# A nanobody against the prophage regulator AlpA

A tyrosine sits in a short loop between two helices of the prophage CP4-57 regulatory protein AlpA, from Vibrionaceae. Those helices, the loop and the protein's N-terminal tail make up our target site. None of the binders here has been made or assayed, so every structure and every effect on binding is a prediction.

The target: MFLSSPQSSLLRSAQAASVLGVSKATLYKHIQMGILPASIKMGPGSVAWLESELDAVISARIAGYSESDIKELVSQITAQRKLSFKEAK

The starting nanobody: EVQLVESGGGLVQAGGSLRLSCAASGSTSGFLQIGWYRQAPGKQRVVVASIFGFGYTLYSNSVKGRFTISRDNAKNTVYLQMNSLKPEDTAVYYCWLYLRGGTDYWGQGTQVTVSS

This is the structural model for those sequences.
């Protein structure tokens, strides 16, 4: 059973970068570094970010977790997407 | 408003185990993070373990492999199972809840003392 989460918006790259206060280039760089979750494929040629996942990373920074801890959190987020995707009908 | 009430602290010998509980009441829907901090004598309060939205968990390096955080959603309660306790785990343990929008809440703290 998942904890009750706030409803989340699907964000395009400009919106995701804006929420994080960074440029699009920085957004993609941080994804490559593993400190931000990668986009979700929504269909052919279509990608988005979940606002709730970005909020989780921001809250981890506020909580005082190290960069290595944040990389671990991002890895968990990515792994959970694969499990949820497998259960789609 | 949210209230957090910790329990389960006490005195234990090194190598032993304790289970802390944090019962949450009030409006807890929409949380971003709930978890545990600790403050050792003369030190700053630091994060120990958290549960994030969608059930993700995260641990500080000092407790990985020894501590387990979990939640019982029906009871709105978060647990910290602490195994293989060491004297350096001696601290006041605080429950912490962080809501979307930046509001947070703290429990009163529960003392954990690990003797050698």
């Amino acid at each position: 059973m998942f904890l009750s989460s706030p409803q989340s918006s699907l964000l395009r790259s400009a919106q995701a970068a804006s929420v994080l206060g960074v440029s699009k280039a920085t957004l993609y760089k941080h994804i490559q570094m593993g400190i931000l979750p990668a986009s979700i494929k929504m269909g052919p040629g279509s990608v988005a970010w979940l606002e709730s996942e970005l909020d989780a990373v921001i809250s981890a920074r506020i909580a005082g977790y190290s960069e290595s801890d944040i990389k671990e959190l991002v890895s968990q987020i990515t792994a959970q997407r694969k499990l949820s995707f497998k259960e789609a009908k | 408003e949210v209230q957090l009430v910790e329990s389960g602290g006490g005195l234990v010998q090194a190598g032993g185990s304790l289970r802390l509980s944090c019962a949450a009441s009030g409006s807890t829907s929409g949380f971003l993070q709930i978890g545990w901090y600790r403050q050792a004598p003369g030190k700053q309060r630091v994060v120990v373990a958290s549960i994030f939205g969608f059930g993700y968990t995260l641990y500080s390096n000092s407790v990985k492999g020894r501590f387990t955080i979990s939640r019982d959603n029906a009871k709105n309660t978060v647990y910290l199972q602490m195994n293989s306790l060491k004297p350096e785990d001696t601290a006041v343990y605080y429950c912490w809840l962080y809501l979307r929008g930046g509001t947070d809440y703290w429990g009163q703290g529960t003392q954990v003392t690990v003797s050698s």

Numbering runs sequentially along each chain and follows no antibody scheme. Every variant is built on the best design so far, the incumbent, and compared with it.

## The Tyr65 loop and the acidic patch

What happens with Ser50Pro, in the binder's CDR2? The variant is predicted to bind far worse. Ser50 nestles against target Tyr65 and hydrogen-bonds to it through both backbone and side chain. Proline has no hydroxyl or backbone NH and constrains the chain, which may be why no reliable complex emerges.

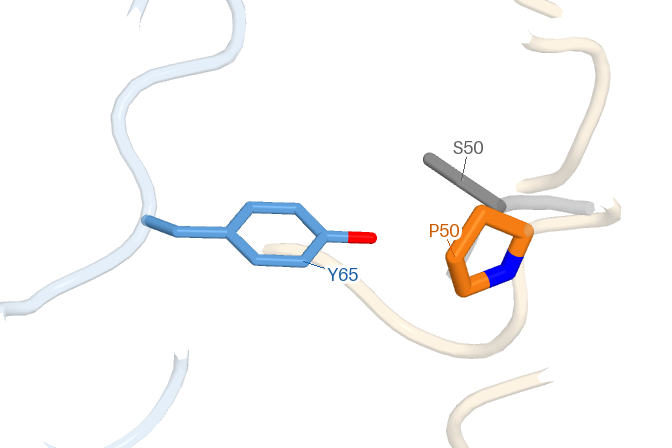
Ser50Pro beside target Tyr65, with the old side chain gray, the new one orange and target residues blue. Only one of the repeated predictions is pictured each time, with dashes for its possible hydrogen bonds; some don't hold up in repeat predictions, and the text doesn't count them.

And Arg100Ala, in CDR3? This is predicted to diminish binding sharply. The arginine forms salt bridges with target Glu51 and Asp55, rests against Pro6 and hydrogen-bonds to the Gln7 backbone. Alanine has neither the reach nor the charge for this acidic patch, and the binder finds no dependable placement.

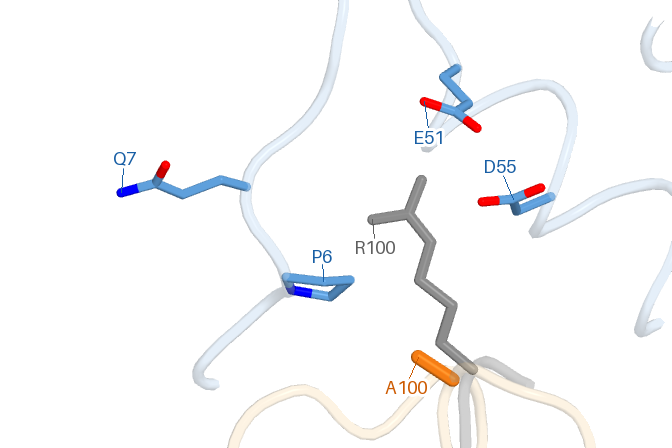
Arg100Ala, laid onto the earlier design's pose, with target Pro6, Gln7, Glu51 and Asp55.

## CDR2 along the helices

How does Tyr56Phe fare? It is predicted to bind better and becomes the incumbent. Either ring lies against target Leu73, Gln76, Ile77 and Gln80, so this partly greasy surface may simply prefer a ring without a hydroxyl. Elsewhere, binder Ala24 and Asn76 gain contact with target Phe2.

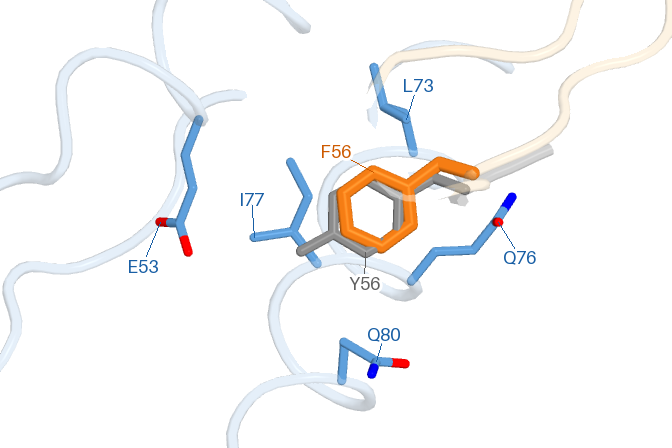
Tyr56Phe with target Leu73, Gln76, Ile77 and Gln80.

What about Phe54Gln, in the same loop? It is predicted to boost binding and is carried forward. The phenylalanine leans on target Ser5 and Ser52, whereas glutamine hydrogen-bonds to the Ser52 backbone. A large hydrophobic ring is plausibly a poor match for such polar neighbors.

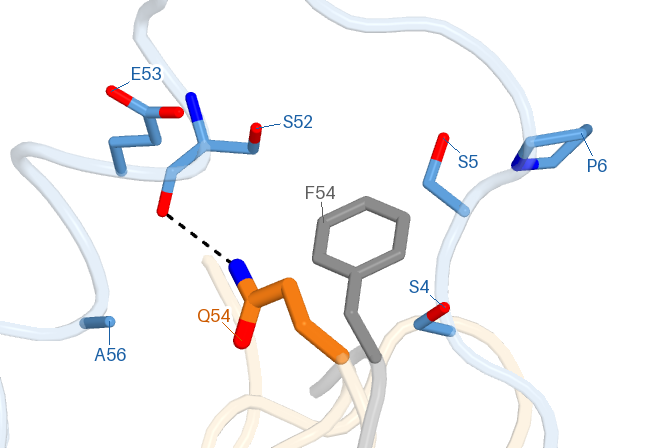
Phe54Gln near target Ser5 and Ser52.

What does Phe52Ile do? The variant is predicted to bind worse. The ring spans target Ala56, Ala60 and Leu73, while isoleucine reaches only the alanines, suggesting that hydrophobicity is not enough without length. The new hydrogen bond from binder Gln54 also disappears.

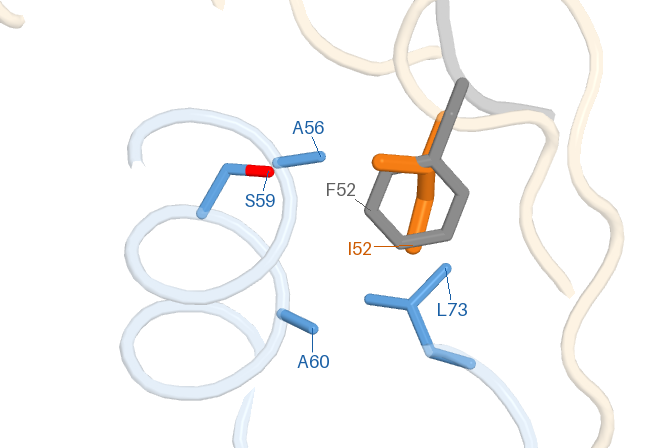
Phe52Ile with target Ala56, Ala60 and Leu73.

## CDR3 and CDR1

How does the target respond to Trp96Leu, in CDR3? Binding is predicted to diminish. Tryptophan covers target Ala63, but leucine makes no lasting contact. An alanine projects so little that the binder probably has to supply the bulk.

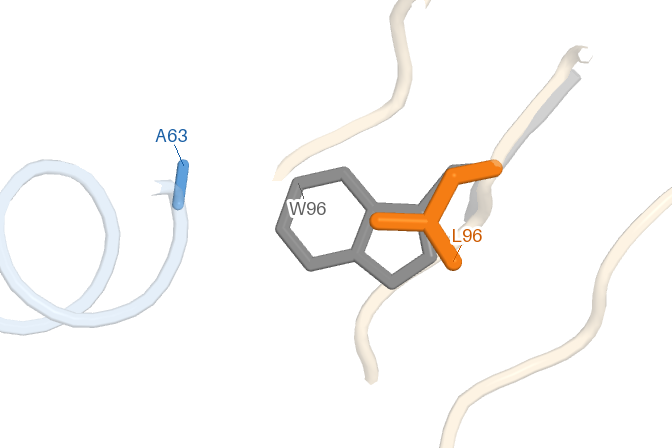
Trp96Leu opposite target Ala63.

What comes of Phe31Tyr, in CDR1? Predicted binding is about the same, and the incumbent stays. Phenylalanine touches Phe2 and Leu3 in the target's tail, and tyrosine keeps only Phe2. This spot appears to tolerate either ring.

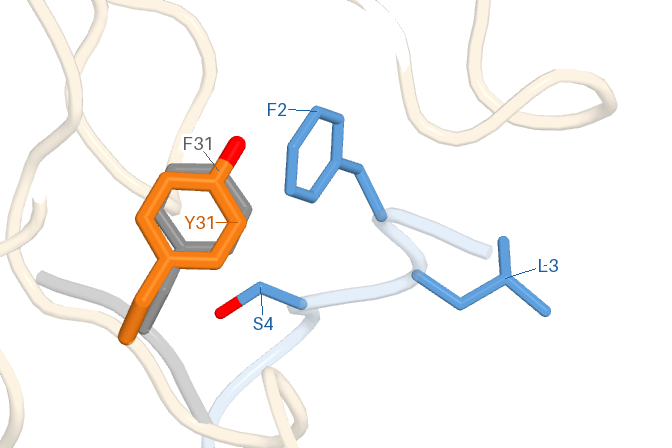
Phe31Tyr beside target Phe2 and Leu3.

And Tyr98Arg, back in CDR3? It is predicted to bind about equally well and is not adopted. Tyrosine lies against target Ser59 and Ile62. Arginine keeps the Ile62 contact and hydrogen-bonds to the Ser59 backbone, perhaps an even trade.

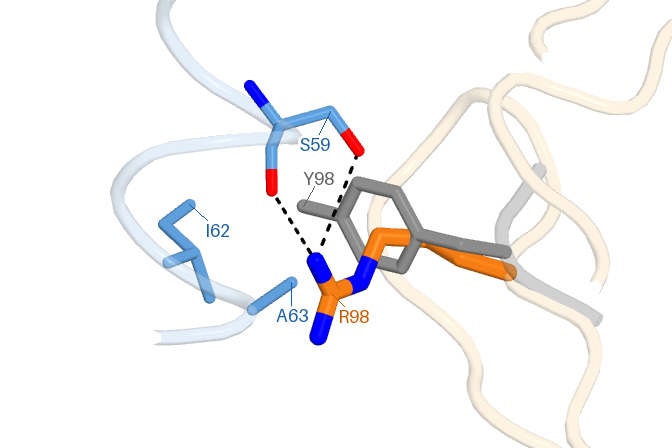
Tyr98Arg with target Ser59 and Ile62.

What if the change is Arg100Leu? The variant is predicted to bind worse. In the incumbent, arginine pairs with target Asp55, which leucine only grazes. Together with the alanine result, this suggests that the position needs positive charge as well as size.

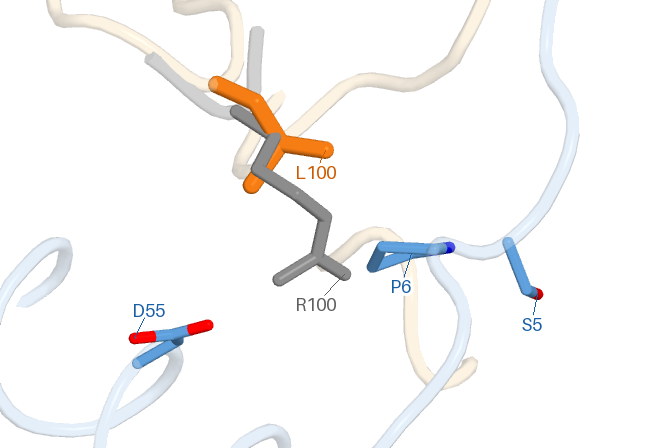
Arg100Leu near target Asp55.

## The base of CDR2

How does Ser50Asp compare? It is predicted to diminish binding. Aspartate keeps serine's contacts with target Tyr65, so those do not explain the loss. Binder Gln33, however, shifts its hydrogen bond from the backbone of target Ser59 to that of Ala60, hinting that a charge here unsettles its surroundings.

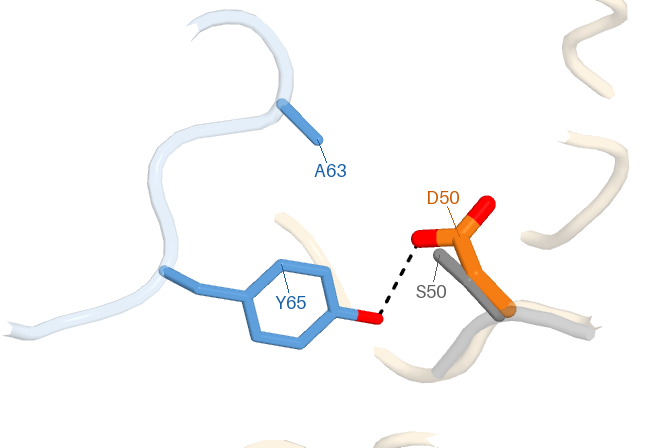
Ser50Asp with target Ala63 and Tyr65.

What of Ser50Tyr? This variant is predicted to bind much worse, and no trustworthy complex is found. Tyrosine retains a hydroxyl but carries it on a large ring, probably too large for the space serine occupies beside target Tyr65.

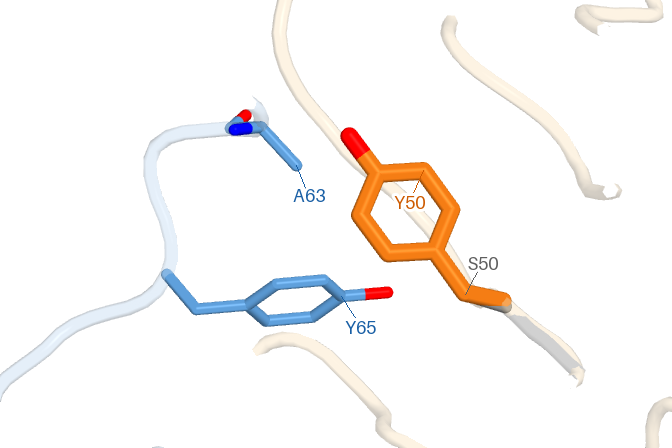
Ser50Tyr, laid onto the earlier design's pose, with target Ala63 and Tyr65.

What follows from Phe52Tyr? Binding is predicted to diminish greatly. The ring still meets target Ala56, Ala60 and Leu73, so the contacts give no clear reason. One possibility is that the hydroxyl is forced into a snug nonpolar space with no partner.

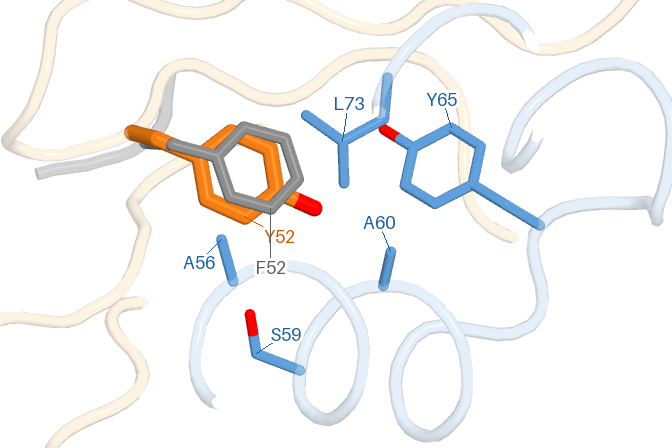
Phe52Tyr among target Ala56, Ala60, Tyr65 and Leu73.

## Beside the N-terminal tail

What is the effect of Gly30Ser, in CDR1? Predicted binding hardly changes, so glycine stays. Its backbone hydrogen-bonds to the backbone of target Leu3, while serine touches Pro6 instead, and binder Phe31 and Ile34 lose contact with Phe2. The tail may have several comparable ways to settle.

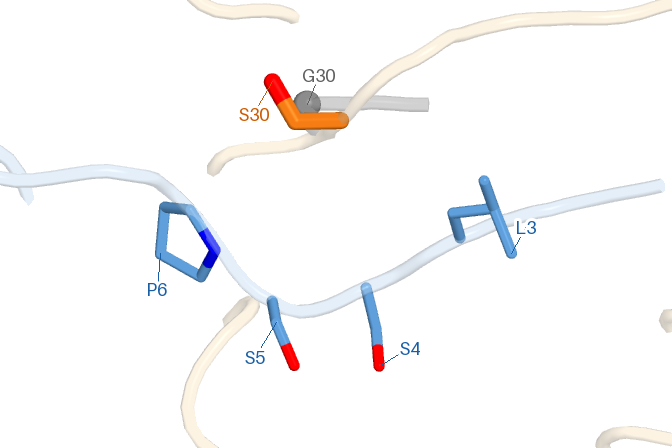
Gly30Ser alongside target Leu3 and Pro6.

And Gln54Gly, in CDR2? The variant is predicted to bind about as well as the incumbent, which keeps its place. The hydrogen bond to target Ser52 goes, and glycine merely brushes Gln80. The earlier gain at this position therefore probably owes more to removing phenylalanine than to adding that bond.

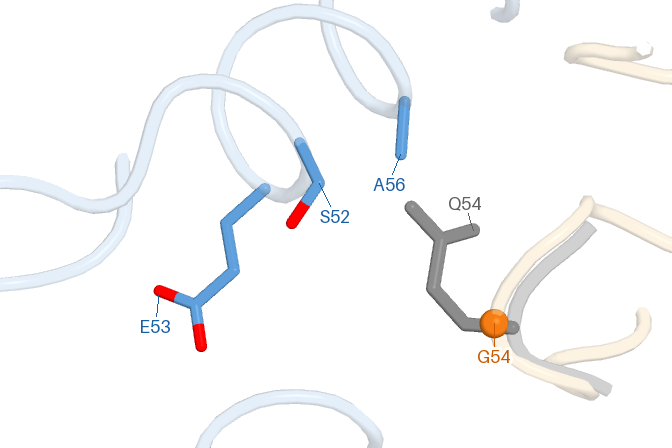
Gln54Gly near target Ser52, Glu53 and Ala56.

What does Gly53Val do next door? It is predicted to boost binding, giving a new incumbent. Glycine offers a backbone hydrogen bond to target Ser4, and valine trades this for side-chain contact with Ser5. Valine may fill a gap or stiffen the loop, evidently outweighing the loss of binder hydrogen bonds to target Met1.

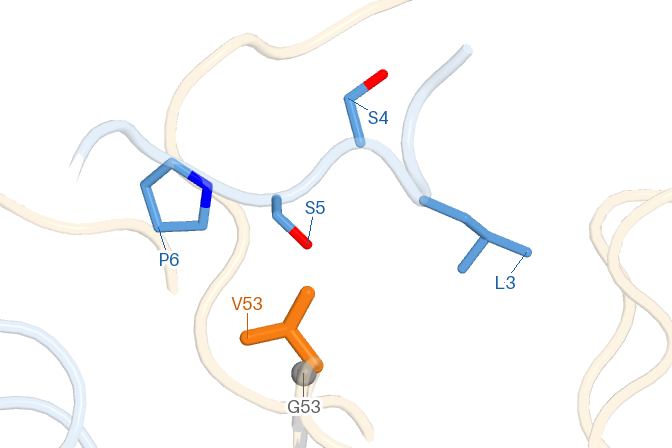
Gly53Val with target Ser4, Ser5 and Pro6.

## The far end of CDR2, and CDR1

What happens with Phe56Val/Leu58Val? The pair is predicted to bind worse. Val56 keeps target Leu73, Gln76 and Ile77 but loses Gln80, while Val58 keeps Tyr65 and Leu73 but loses Glu72. Shorter side chains seem to cover the helix less fully, though neither change can be blamed alone.

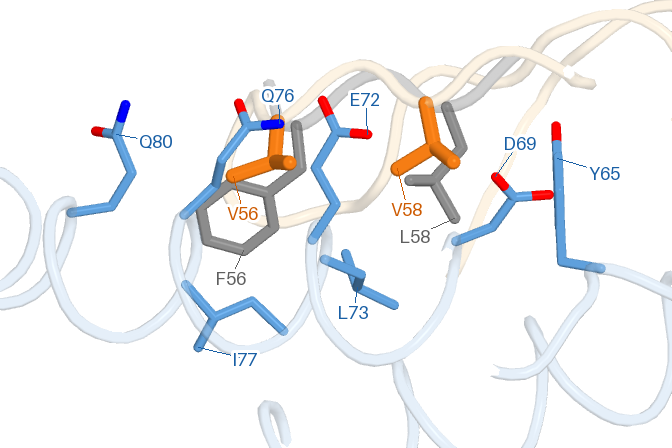
Phe56Val/Leu58Val with target Tyr65, Glu72, Leu73 and Gln80.

How about Leu58His? It is predicted to diminish binding severely. Histidine touches target Tyr65, Asp69 and Glu72, but gives up leucine's contact with Leu73 and its backbone hydrogen bond to Tyr65. A flat, polar ring apparently cannot stand in for leucine between Tyr65 and Leu73.

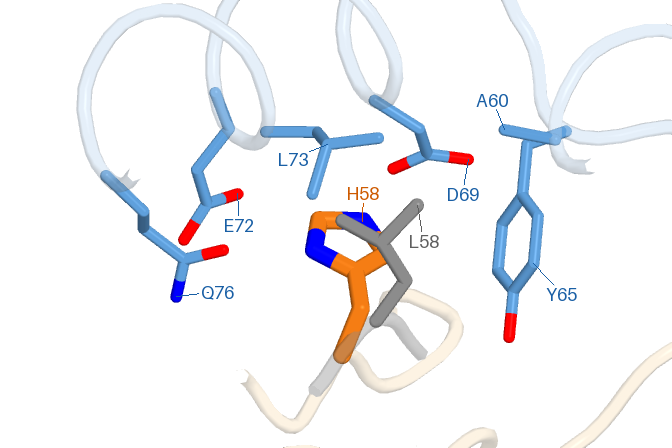
Leu58His with target Tyr65, Asp69, Glu72 and Leu73.

What does Phe31Tyr/Tyr59Arg bring? The variant is predicted to bind better and takes over as incumbent. Here Phe31 touches target Leu3, whereas Tyr31 lies against Phe2 and hydrogen-bonds to the Leu3 backbone. Binder residue 59 only skims target Tyr65 and Asp69 before and after, although arginine's charge could suit that acidic neighborhood. Phe31Tyr alone was neutral in an earlier design and Tyr59Arg is never tried alone, so the credit belongs to the pair.

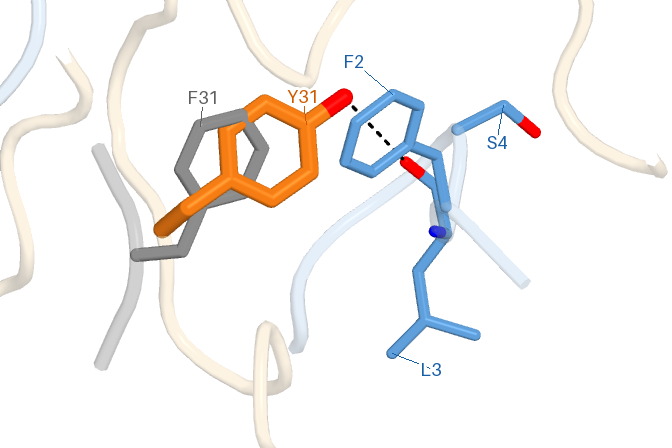
The Phe31Tyr change with target Phe2, Leu3 and Ser4.

And Gln33Asp, in CDR1? It is predicted to bind worse. Glutamine rests against target Ser59 and hydrogen-bonds to both its side chain and its backbone. Aspartate is shorter and has no side-chain donor, which probably explains why it only skirts Ser59 and Ala63.

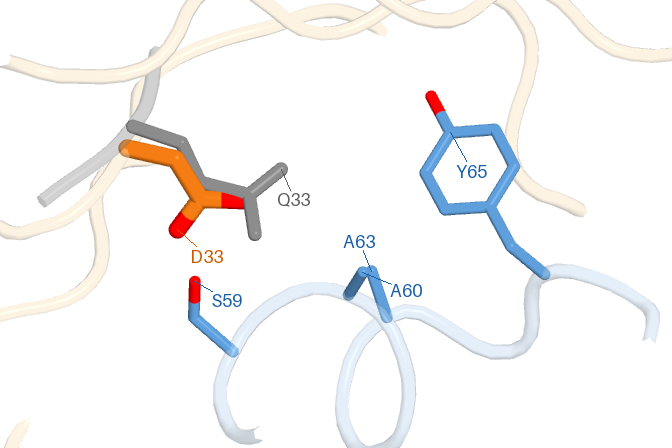
Gln33Asp near target Ser59 and Ala63.

## The whole interface

The best design carries Phe31Tyr/Gly53Val/Phe54Gln/Tyr56Phe/Tyr59Arg. It is predicted to bind far better than the starting nanobody, and its interface is modelled with confidence.

Its sequence: EVQLVESGGGLVQAGGSLRLSCAASGSTSGYLQIGWYRQAPGKQRVVVASIFVQGFTLRSNSVKGRFTISRDNAKNTVYLQMNSLKPEDTAVYYCWLYLRGGTDYWGQGTQVTVSS

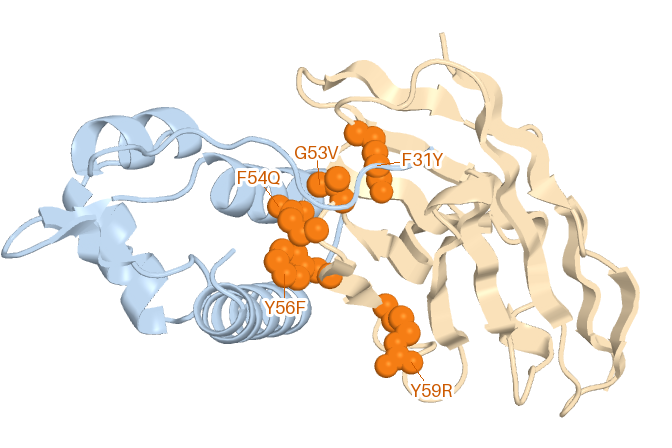
The final complex, with the target pale blue, the binder pale orange and side chains that differ from the start as orange spheres.

So what does this target want? The predictions favor a hydrophobic CDR2 surface: Phe52 over target Ala56, Ala60 and Leu73, Phe56 along the helix from Leu73 to Gln80, and Leu58 between Tyr65 and Leu73. Around it they favor a small, uncharged Ser50 at target Tyr65, a bulky Trp96 over Ala63, a hydrogen-bonding Gln33 at Ser59 and a positive Arg100 at Asp55.

Near the target's tail they favor valine at binder position 53, and glutamine or glycine over phenylalanine at 54. Tyr31 and Arg59 are favored together, while positions 30 and 98 allow some freedom.

The predictions argue against proline, charge or bulk at binder position 50, a hydroxyl on the ring at 52 or 56, histidine at 58 and aspartate at 33. They also disfavor removing the charge at 100 and shortening the side chains at 52, at 96, or at 56 and 58 together.